Biochemist: The target is a ribosomal protein eL8/eL30/eS12/Gadd45 domain-containing protein from Peptostreptococcaceae, possibly just one domain of it: MKSSVLTLLGFAAKSGNLVTGEDALVNEIRRNSLRLLIIAQDASDNTKKKLSDKAKSYGVDFYICFSKDEISRAIGKENRAAVGIKNAEFHKRLKELLGGEPYVKDKGI

The starting nanobody, numbered sequentially along its chain, is: QVQLQESGGGLVQAGGSLRLSCAASERTDSFFLIGWFRQGPGKEREFAAAILWSLGIAYYADSVKGRFTISRDNDKNTVYLQMNSLKPDDTAVYYCAATKREDIDTGLEPSDWDYWGQGTQVTVSS

Predicted starting complex, target first:
Amino acid sequence: MKSSVLTLLGFAAKSGNLVTGEDALVNEIRRNSLRLLIIAQDASDNTKKKLSDKAKSYGVDFYICFSKDEISRAIGKENRAAVGIKNAEFHKRLKELLGGEPYVKDKGI
Amino acid sequence: QVQLQESGGGLVQAGGSLRLSCAASERTDSFFLIGWFRQGPGKEREFAAAILWSLGIAYYADSVKGRFTISRDNDKNTVYLQMNSLKPDDTAVYYCAATKREDIDTGLEPSDWDYWGQGTQVTVSS
């Protein structure tokens, strides 16, 4: 794993600090429990819009970056288009790395 | 130049508890991970528990979840492993390990870790 962001997502998963699944993510956003959302660049347009609109409405930091394959491999799962973080320490560290990473947040490519 | 020193090993009855300590020779805020591996008789060194130092967040091998707790003392550059409900299968040499690298693979394989202590023996009798 080459990216520090992807590495930390793996640690969030191993430590029980990662939320996956579209329904679970929407629920956590609506409960004001989700601090950070990462959506794969190759997620469907419907998924990207649904999750980003929800995140925006509830003031949740979100990023559209990485592929589904990269995210899935990093967290030890298959076919995962988005992940979320509820933990404040992971949120802080991930936000720092995403601000300095070559992968840009919410990039329209 | 990083030196890690384990202590607290010993002999304990099954069902008992033991607390291991690992003292680091450097300021602990320079570490990404500090944790514990163990090597049982005739076995490969295997991951047990670790803490992402700056975040204070722990993760564990499935075989020790719920029984072992890793914690830190930033003021003393020390990591602790509290081991409860010990079983004979927990008999092993326990090694403290650390890495400063954030671009490691999983943090579960010995090759992800750069610094190692000498080890402390834990023996759990039936």

Structural biologist: All structures and binding outcomes here come from computation, and none is a measurement.

Biochemist: The first design changes A to E at position 58 in CDR2 and T to Q at position 106 in CDR3. What happens?

Structural biologist: A58 grazes the target's S15, and T106 hydrogen bonds to the backbone of its K14 contact partner, or does so through its own backbone. The pair is predicted to weaken binding greatly, leaving no reliable placement on the target. Both replacements are longer and may crowd the interface, but their effects can't be separated.

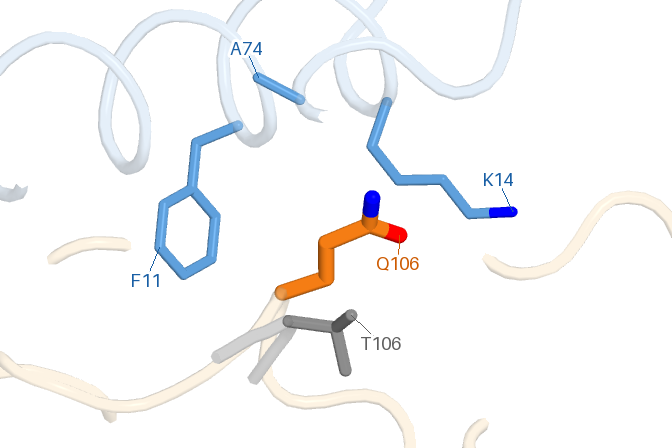
T to Q at position 106 near the target's F11, K14 and A74, with the old side chain gray, the new one orange and target residues blue. Only one of the repeated predictions is pictured each time, with dashes for its possible hydrogen bonds; only those that persist from model to model count as bonds in the text.

Biochemist: What about D to N at position 103 with T to S at position 106, both in CDR3?

Structural biologist: D103 brushes the target's M1, and T106 has that backbone hydrogen bond with K14. Predicted binding is essentially unchanged. Both contacts survive, suggesting that neither the charge of D103 nor the methyl of T106 matters much.

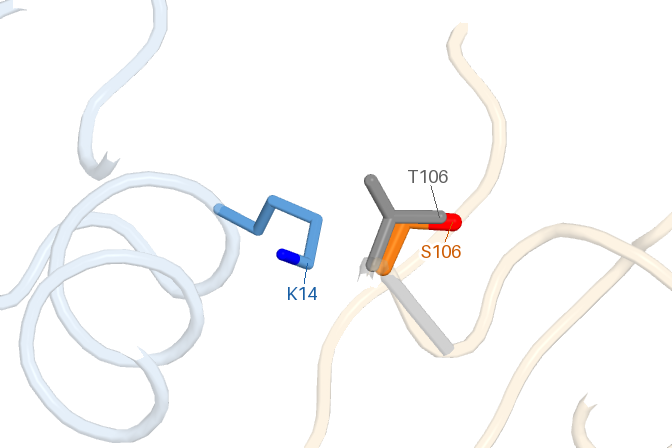
T to S at position 106, with the target's K14.

Biochemist: And E to V at position 102 with I to R at position 104?

Structural biologist: In CDR3, E102 forms a salt bridge with the target's R93, and I104 rests against its F11. This design is far less likely to bind, by the model, and its position is uncertain. Valine cannot make the salt bridge, and arginine brings charge to a hydrophobic contact; either could be responsible.

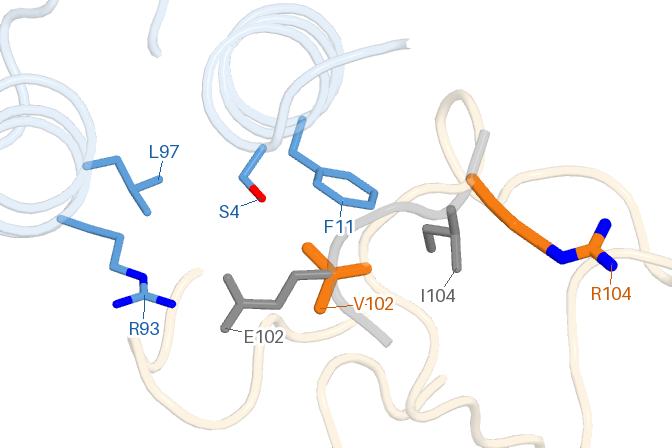
E to V at position 102 and I to R at position 104, with the target's S4, F11, R93 and L97.

Biochemist: How does L to T at position 55 fare alone?

Structural biologist: L55, in CDR2, lies against the target helix bearing E89, F90 and R93. The mutation is predicted to weaken binding sharply, and no dependable complex emerges. Threonine is shorter, more polar and branched near the backbone, so it probably cannot cover that surface as leucine does.

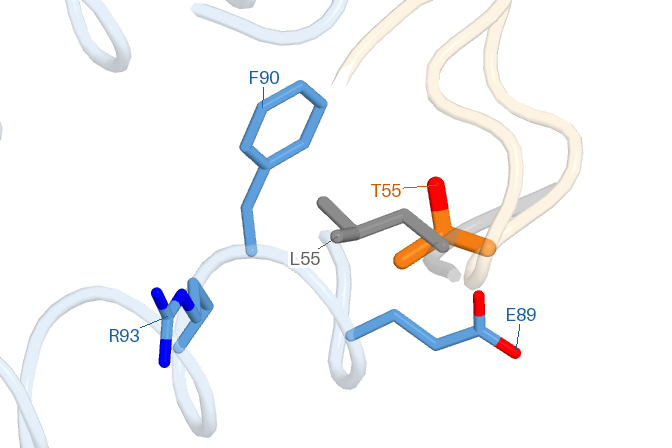
L to T at position 55, with the target's E89, F90 and R93.

Biochemist: What does L to D at position 52 do?

Structural biologist: L52, also in CDR2, touches the target's F11 and F90. With aspartate, the nanobody is much less likely to bind, by the model, which cannot settle on an arrangement. Burying a charge against aromatic rings would mean shedding water with little in return.

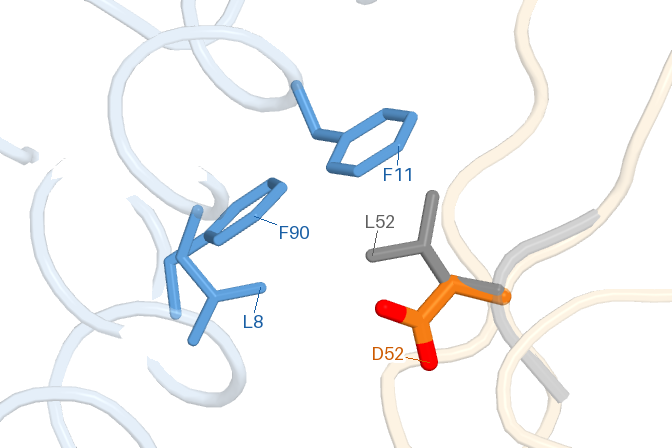
L to D at position 52, laid onto the earlier design's pose, with the target's L8, F11 and F90.

Biochemist: Suppose it's L to F at position 52, with L to V at position 55?

Structural biologist: These leucines share the target's F90, with L52 also reaching F11 and L55 reaching E89 and R93. Predicted binding weakens severely, with no trustworthy pose. Both replacements are hydrophobic, so shape seems to matter too: phenylalanine may be too bulky, or valine too short.

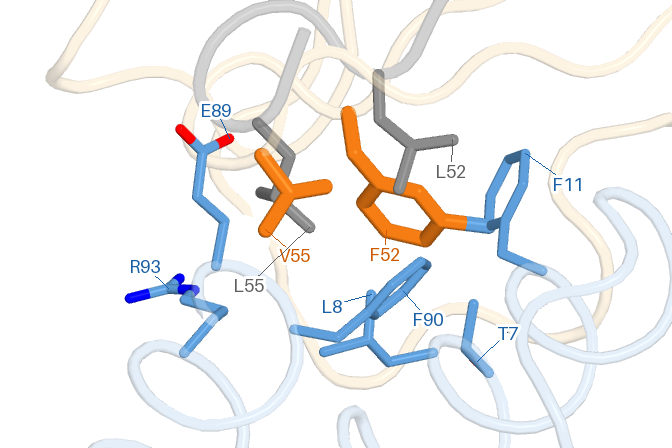
L to F at position 52 and L to V at position 55, with the target's T7, L8, F11, E89, F90 and R93.

Biochemist: What comes of D to K at position 103?

Structural biologist: D103 has only its glancing contact with the target's M1. The design is about as likely to bind as before, by the model. K103 skims the target's S4, and the binder's L55 loses touch with R93. Tolerance of a reversed charge suggests that position 103 is fairly exposed.

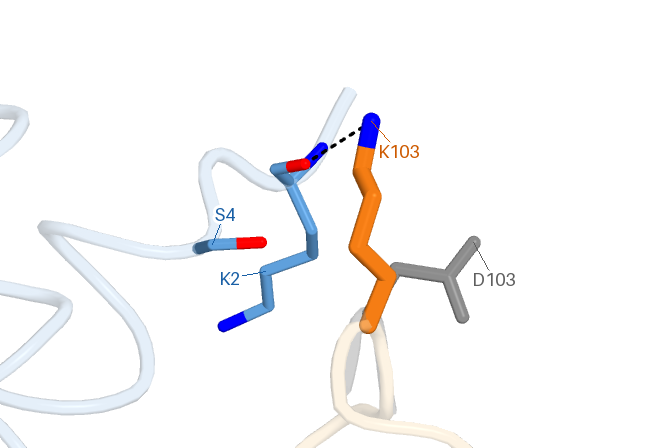
D to K at position 103, with the target's K2 and S4.

Biochemist: How about L to A at position 33 and L to I at position 55?

Structural biologist: L33, in CDR1, leans on the target's F11, while L55 covers E89, F90 and R93. Together the mutations are predicted to weaken binding, and the pose becomes doubtful. Alanine could leave a gap beside F11, and isoleucine's different branching could spoil the fit at 55.

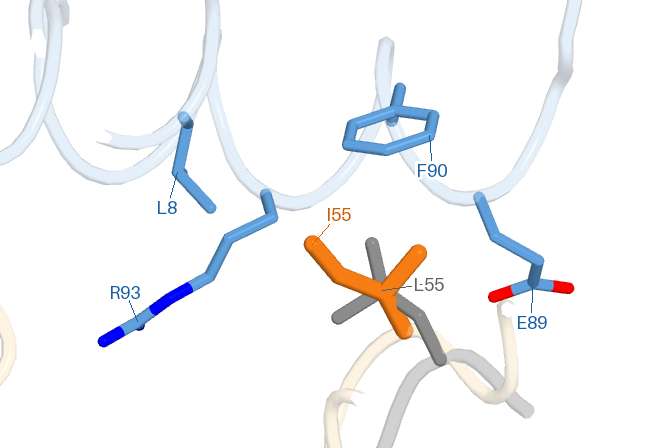
L to I at position 55, with the target's L8, E89, F90 and R93.

Biochemist: And L to K at position 52 with L to F at position 55?

Structural biologist: L52 spans the target's F11 and F90, and L55 sits along E89, F90 and R93. The result is far less likely to bind, by the model, and has no convincing docked position. Lysine's charge may suit those rings poorly, though the added bulk at 55 could also contribute.

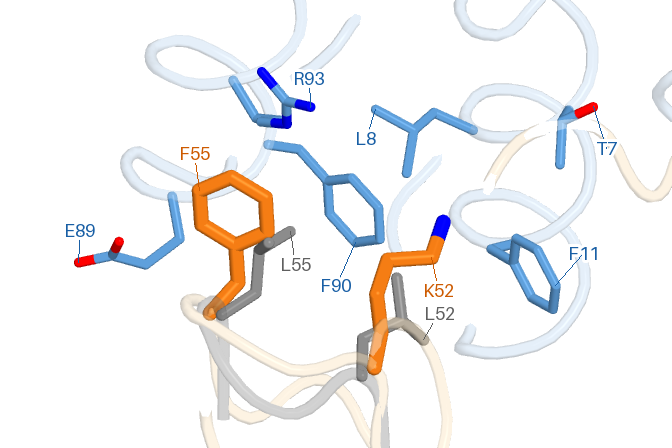
L to K at position 52 and L to F at position 55, laid onto the earlier design's pose, with the target's T7, L8, F11, E89, F90 and R93.

Biochemist: What if F to Y at position 32 accompanies L to I at position 55?

Structural biologist: F32, in CDR1, contacts the target's L8 and F11; L55 meets E89, F90 and R93. This combination is predicted to weaken binding. Y32 keeps F11 but loses L8, and I55 keeps E89 and F90 but loses R93. Looser packing is plausible, although the K103 design also loses that R93 contact without a predicted cost.

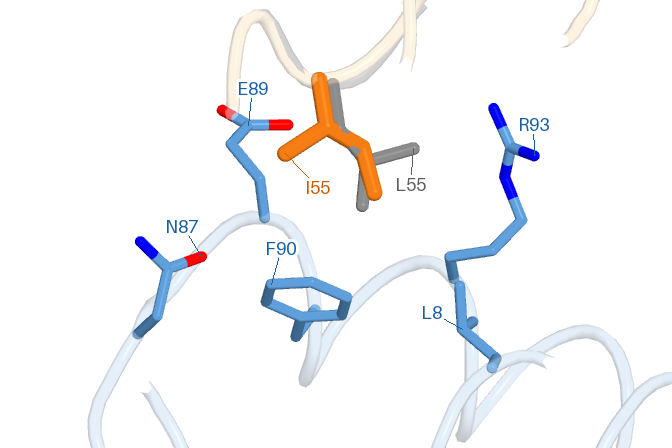
L to I at position 55, with the target's L8, N87, E89, F90 and R93.

Biochemist: In CDR3, what about D to E at position 105 and G to R at position 107?

Structural biologist: D105 lightly touches the target's T7, and G107 its F11. The design is less likely to bind, by the model. Neither new residue holds a contact. Elsewhere, the binder's F32 gains T7 and T106 gains G10 and F11, while L52 loses F11 and L55 loses R93. Replacing a flexible glycine may reshape the loop and shift the interface.

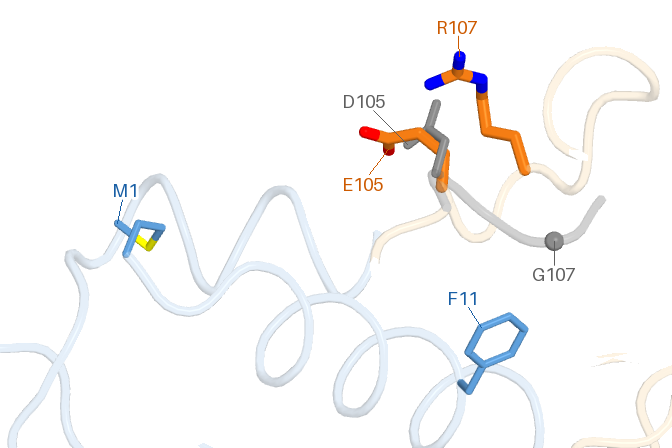
D to E at position 105 and G to R at position 107, with the target's M1 and F11.

Biochemist: And D to K at position 105 by itself?

Structural biologist: D105 just brushes the target's T7. The mutation is predicted to leave binding much the same. K105 makes no lasting contact, so this position seems permissive, which points tentatively to R107 as the trouble in the previous design.

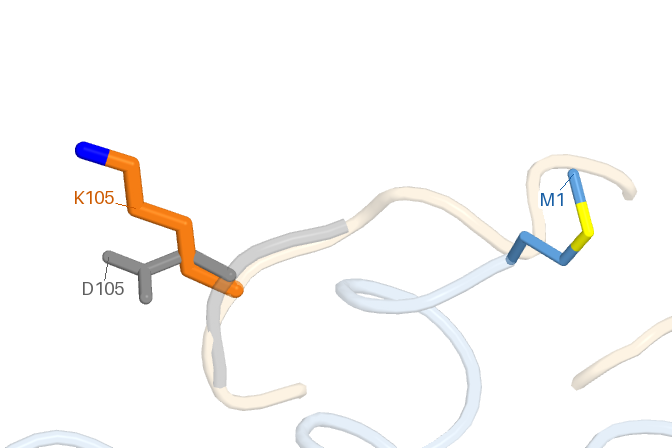
D to K at position 105, with the target's M1.

Biochemist: What follows from L to V at position 55 with T to S at position 106?

Structural biologist: L55 lies on the target's E89, F90 and R93, and T106 has its backbone hydrogen bond with K14. Binding is predicted to weaken, and the placement is unreliable. Since S106 is tolerated alongside N103, the shorter valine is the likelier cause.

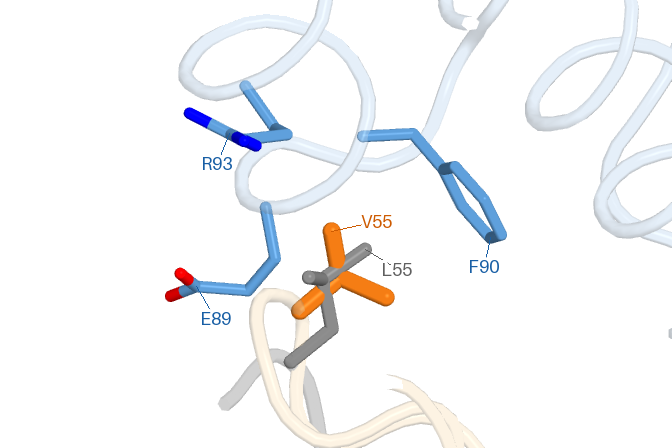
L to V at position 55, with the target's E89, F90 and R93.

Biochemist: How do I to T at position 57 and L to R at position 108 fare?

Structural biologist: I57, in CDR2, sits against the target's F90, and L108, in CDR3, against K14. By the model, this nanobody is much less likely to bind and finds no clear pose. Threonine offers F90 less nonpolar surface, and arginine might repel K14. None of the mutations so far is kept, so the working design is still the starting sequence.

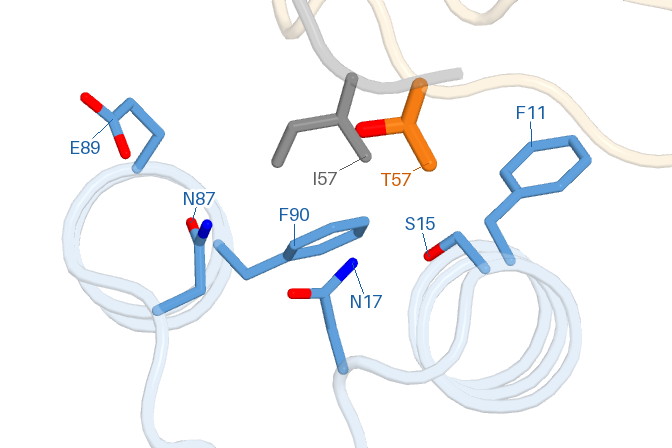
I to T at position 57, with the target's F11, S15, N17, N87, E89 and F90.

Biochemist: What about S to R at position 54 with D to V at position 103?

Structural biologist: S54, in CDR2, has no regular partner on the target, and D103 grazes M1. The pair is predicted to strengthen binding, and this becomes the working design. V103 nestles against the target's K2, S3 and S4, and the binder's F32 gains T7. R54 lies near the target's R93, a like-charge pairing that would normally be unfavorable. Valine's new packing is the more obvious explanation, but neither mutation appears alone.

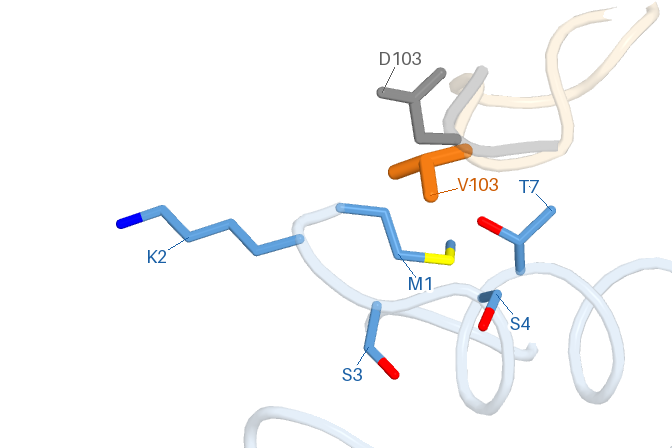
D to V at position 103, with the target's M1, K2, S3, S4 and T7.

Biochemist: On that background, what do L to Y at position 33 and I to N at position 57 do?

Structural biologist: L33 contacts the target's F11, and I57 its F90. A large weakening of binding is predicted, with no credible complex, so both are dropped. Tyrosine may crowd F11, while asparagine puts a polar amide against F90.

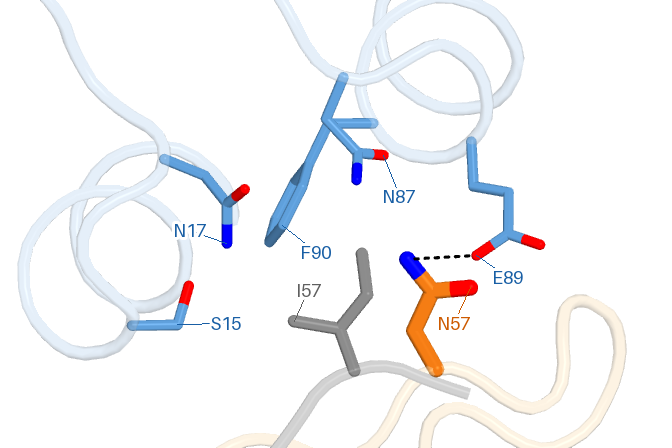
I to N at position 57, with the target's S15, N17, N87, E89 and F90.

Biochemist: And W to T at position 53?

Structural biologist: W53, in CDR2, makes no consistent contact with the target. With threonine, the nanobody is more likely to bind, by the model, and the mutation joins the working design. T53 stays clear of the target too, so contacts don't explain the gain.

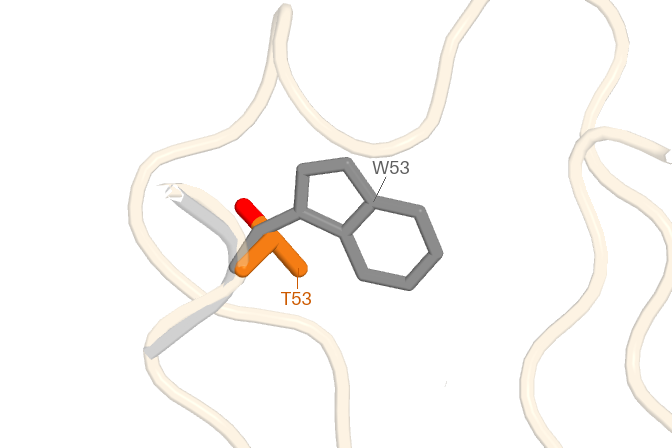
W to T at position 53, with no target residue close enough to draw.

Biochemist: What happens with L to F at position 108 and W to F at position 113?

Structural biologist: Both are in CDR3, where L108 rests on the target's K14 and W113 has no stable target contact. They are predicted to strengthen binding, and the working design takes both. F108 touches F11 as well as K14, while F113 remains off the interface. The binder's Y59 gains a hydrogen bond to the backbone of F11, E102 gains a backbone hydrogen bond with T7, and T106 meets G10. The ring at 108 may help enclose F11, though an indirect effect from 113 is possible.

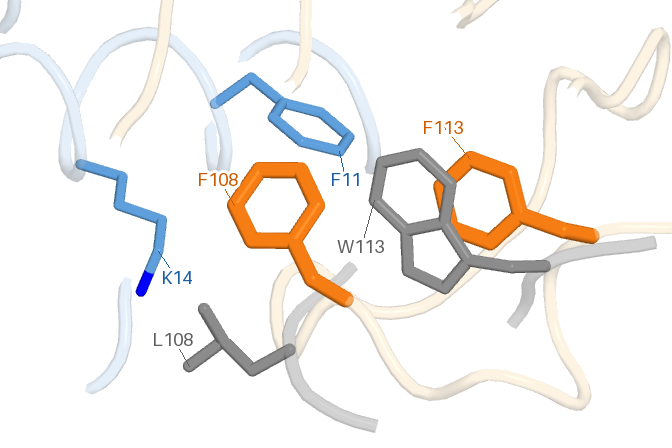
L to F at position 108 and W to F at position 113, with the target's F11 and K14.

Biochemist: What about L to R at position 55?

Structural biologist: L55 still lies across the target's E89, F90 and R93. Arginine is predicted to weaken binding drastically, leaving the pose unresolved, and is not kept. It could in principle pair with E89, but would bring charge near F90, R93 and the binder's own R54. As with the other replacements here, losing leucine's fit is a likely cause.

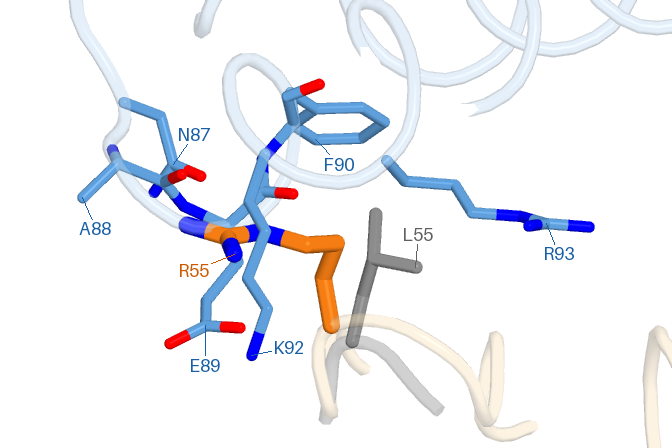
L to R at position 55, laid onto the earlier design's pose, with the target's N87, A88, E89, F90, K92 and R93.

Biochemist: Which design is best overall?

Structural biologist: The one carrying T53, R54, V103, F108 and F113. It is far more likely to bind than the start, by the model, and its interface is confidently predicted. Its sequence is: QVQLQESGGGLVQAGGSLRLSCAASERTDSFFLIGWFRQGPGKEREFAAAILTRLGIAYYADSVKGRFTISRDNDKNTVYLQMNSLKPDDTAVYYCAATKREVIDTGFEPSDFDYWGQGTQVTVSS

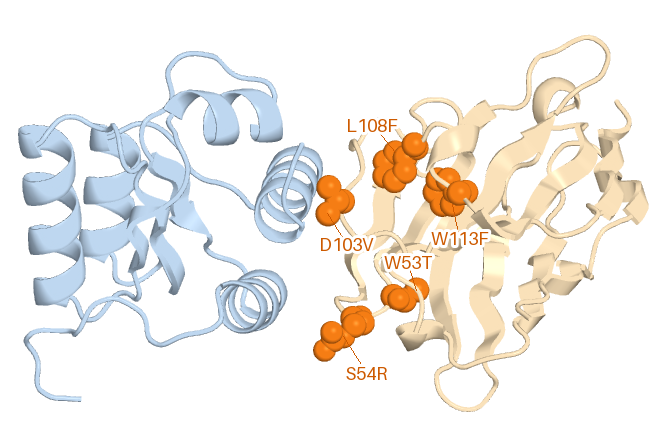
The whole final complex, with the target pale blue, the binder pale orange and side chains that differ from the start as orange spheres.

Biochemist: So what does this target want from a binder?

Structural biologist: The predictions favor close hydrophobic cover over the target's F11 and F90. The binder's F32, L33, Y59, I104, T106 and F108 surround F11, L55 and I57 cover F90, and L52 bridges the two. Leucine at 52 and 55 looks especially important: every design replacing either fares worse, even with another hydrophobic residue.

Around that core, they favor an acidic E102 paired with the target's R93, hydrogen bonds involving backbone at T7 and F11, valine at 103 against the target's N-terminus, and an aromatic ring at 108 beside K14. Several of these preferences rest on paired mutations and are less certain. Threonine at 53 is favored for reasons that remain unclear, while 103 and 105 tolerate either charge.

The predictions argue against charged or polar replacements in the hydrophobic core, against reshaping the side chains that already fit around F11 and F90, and, more tentatively, against long side chains at 58, 106 and 107.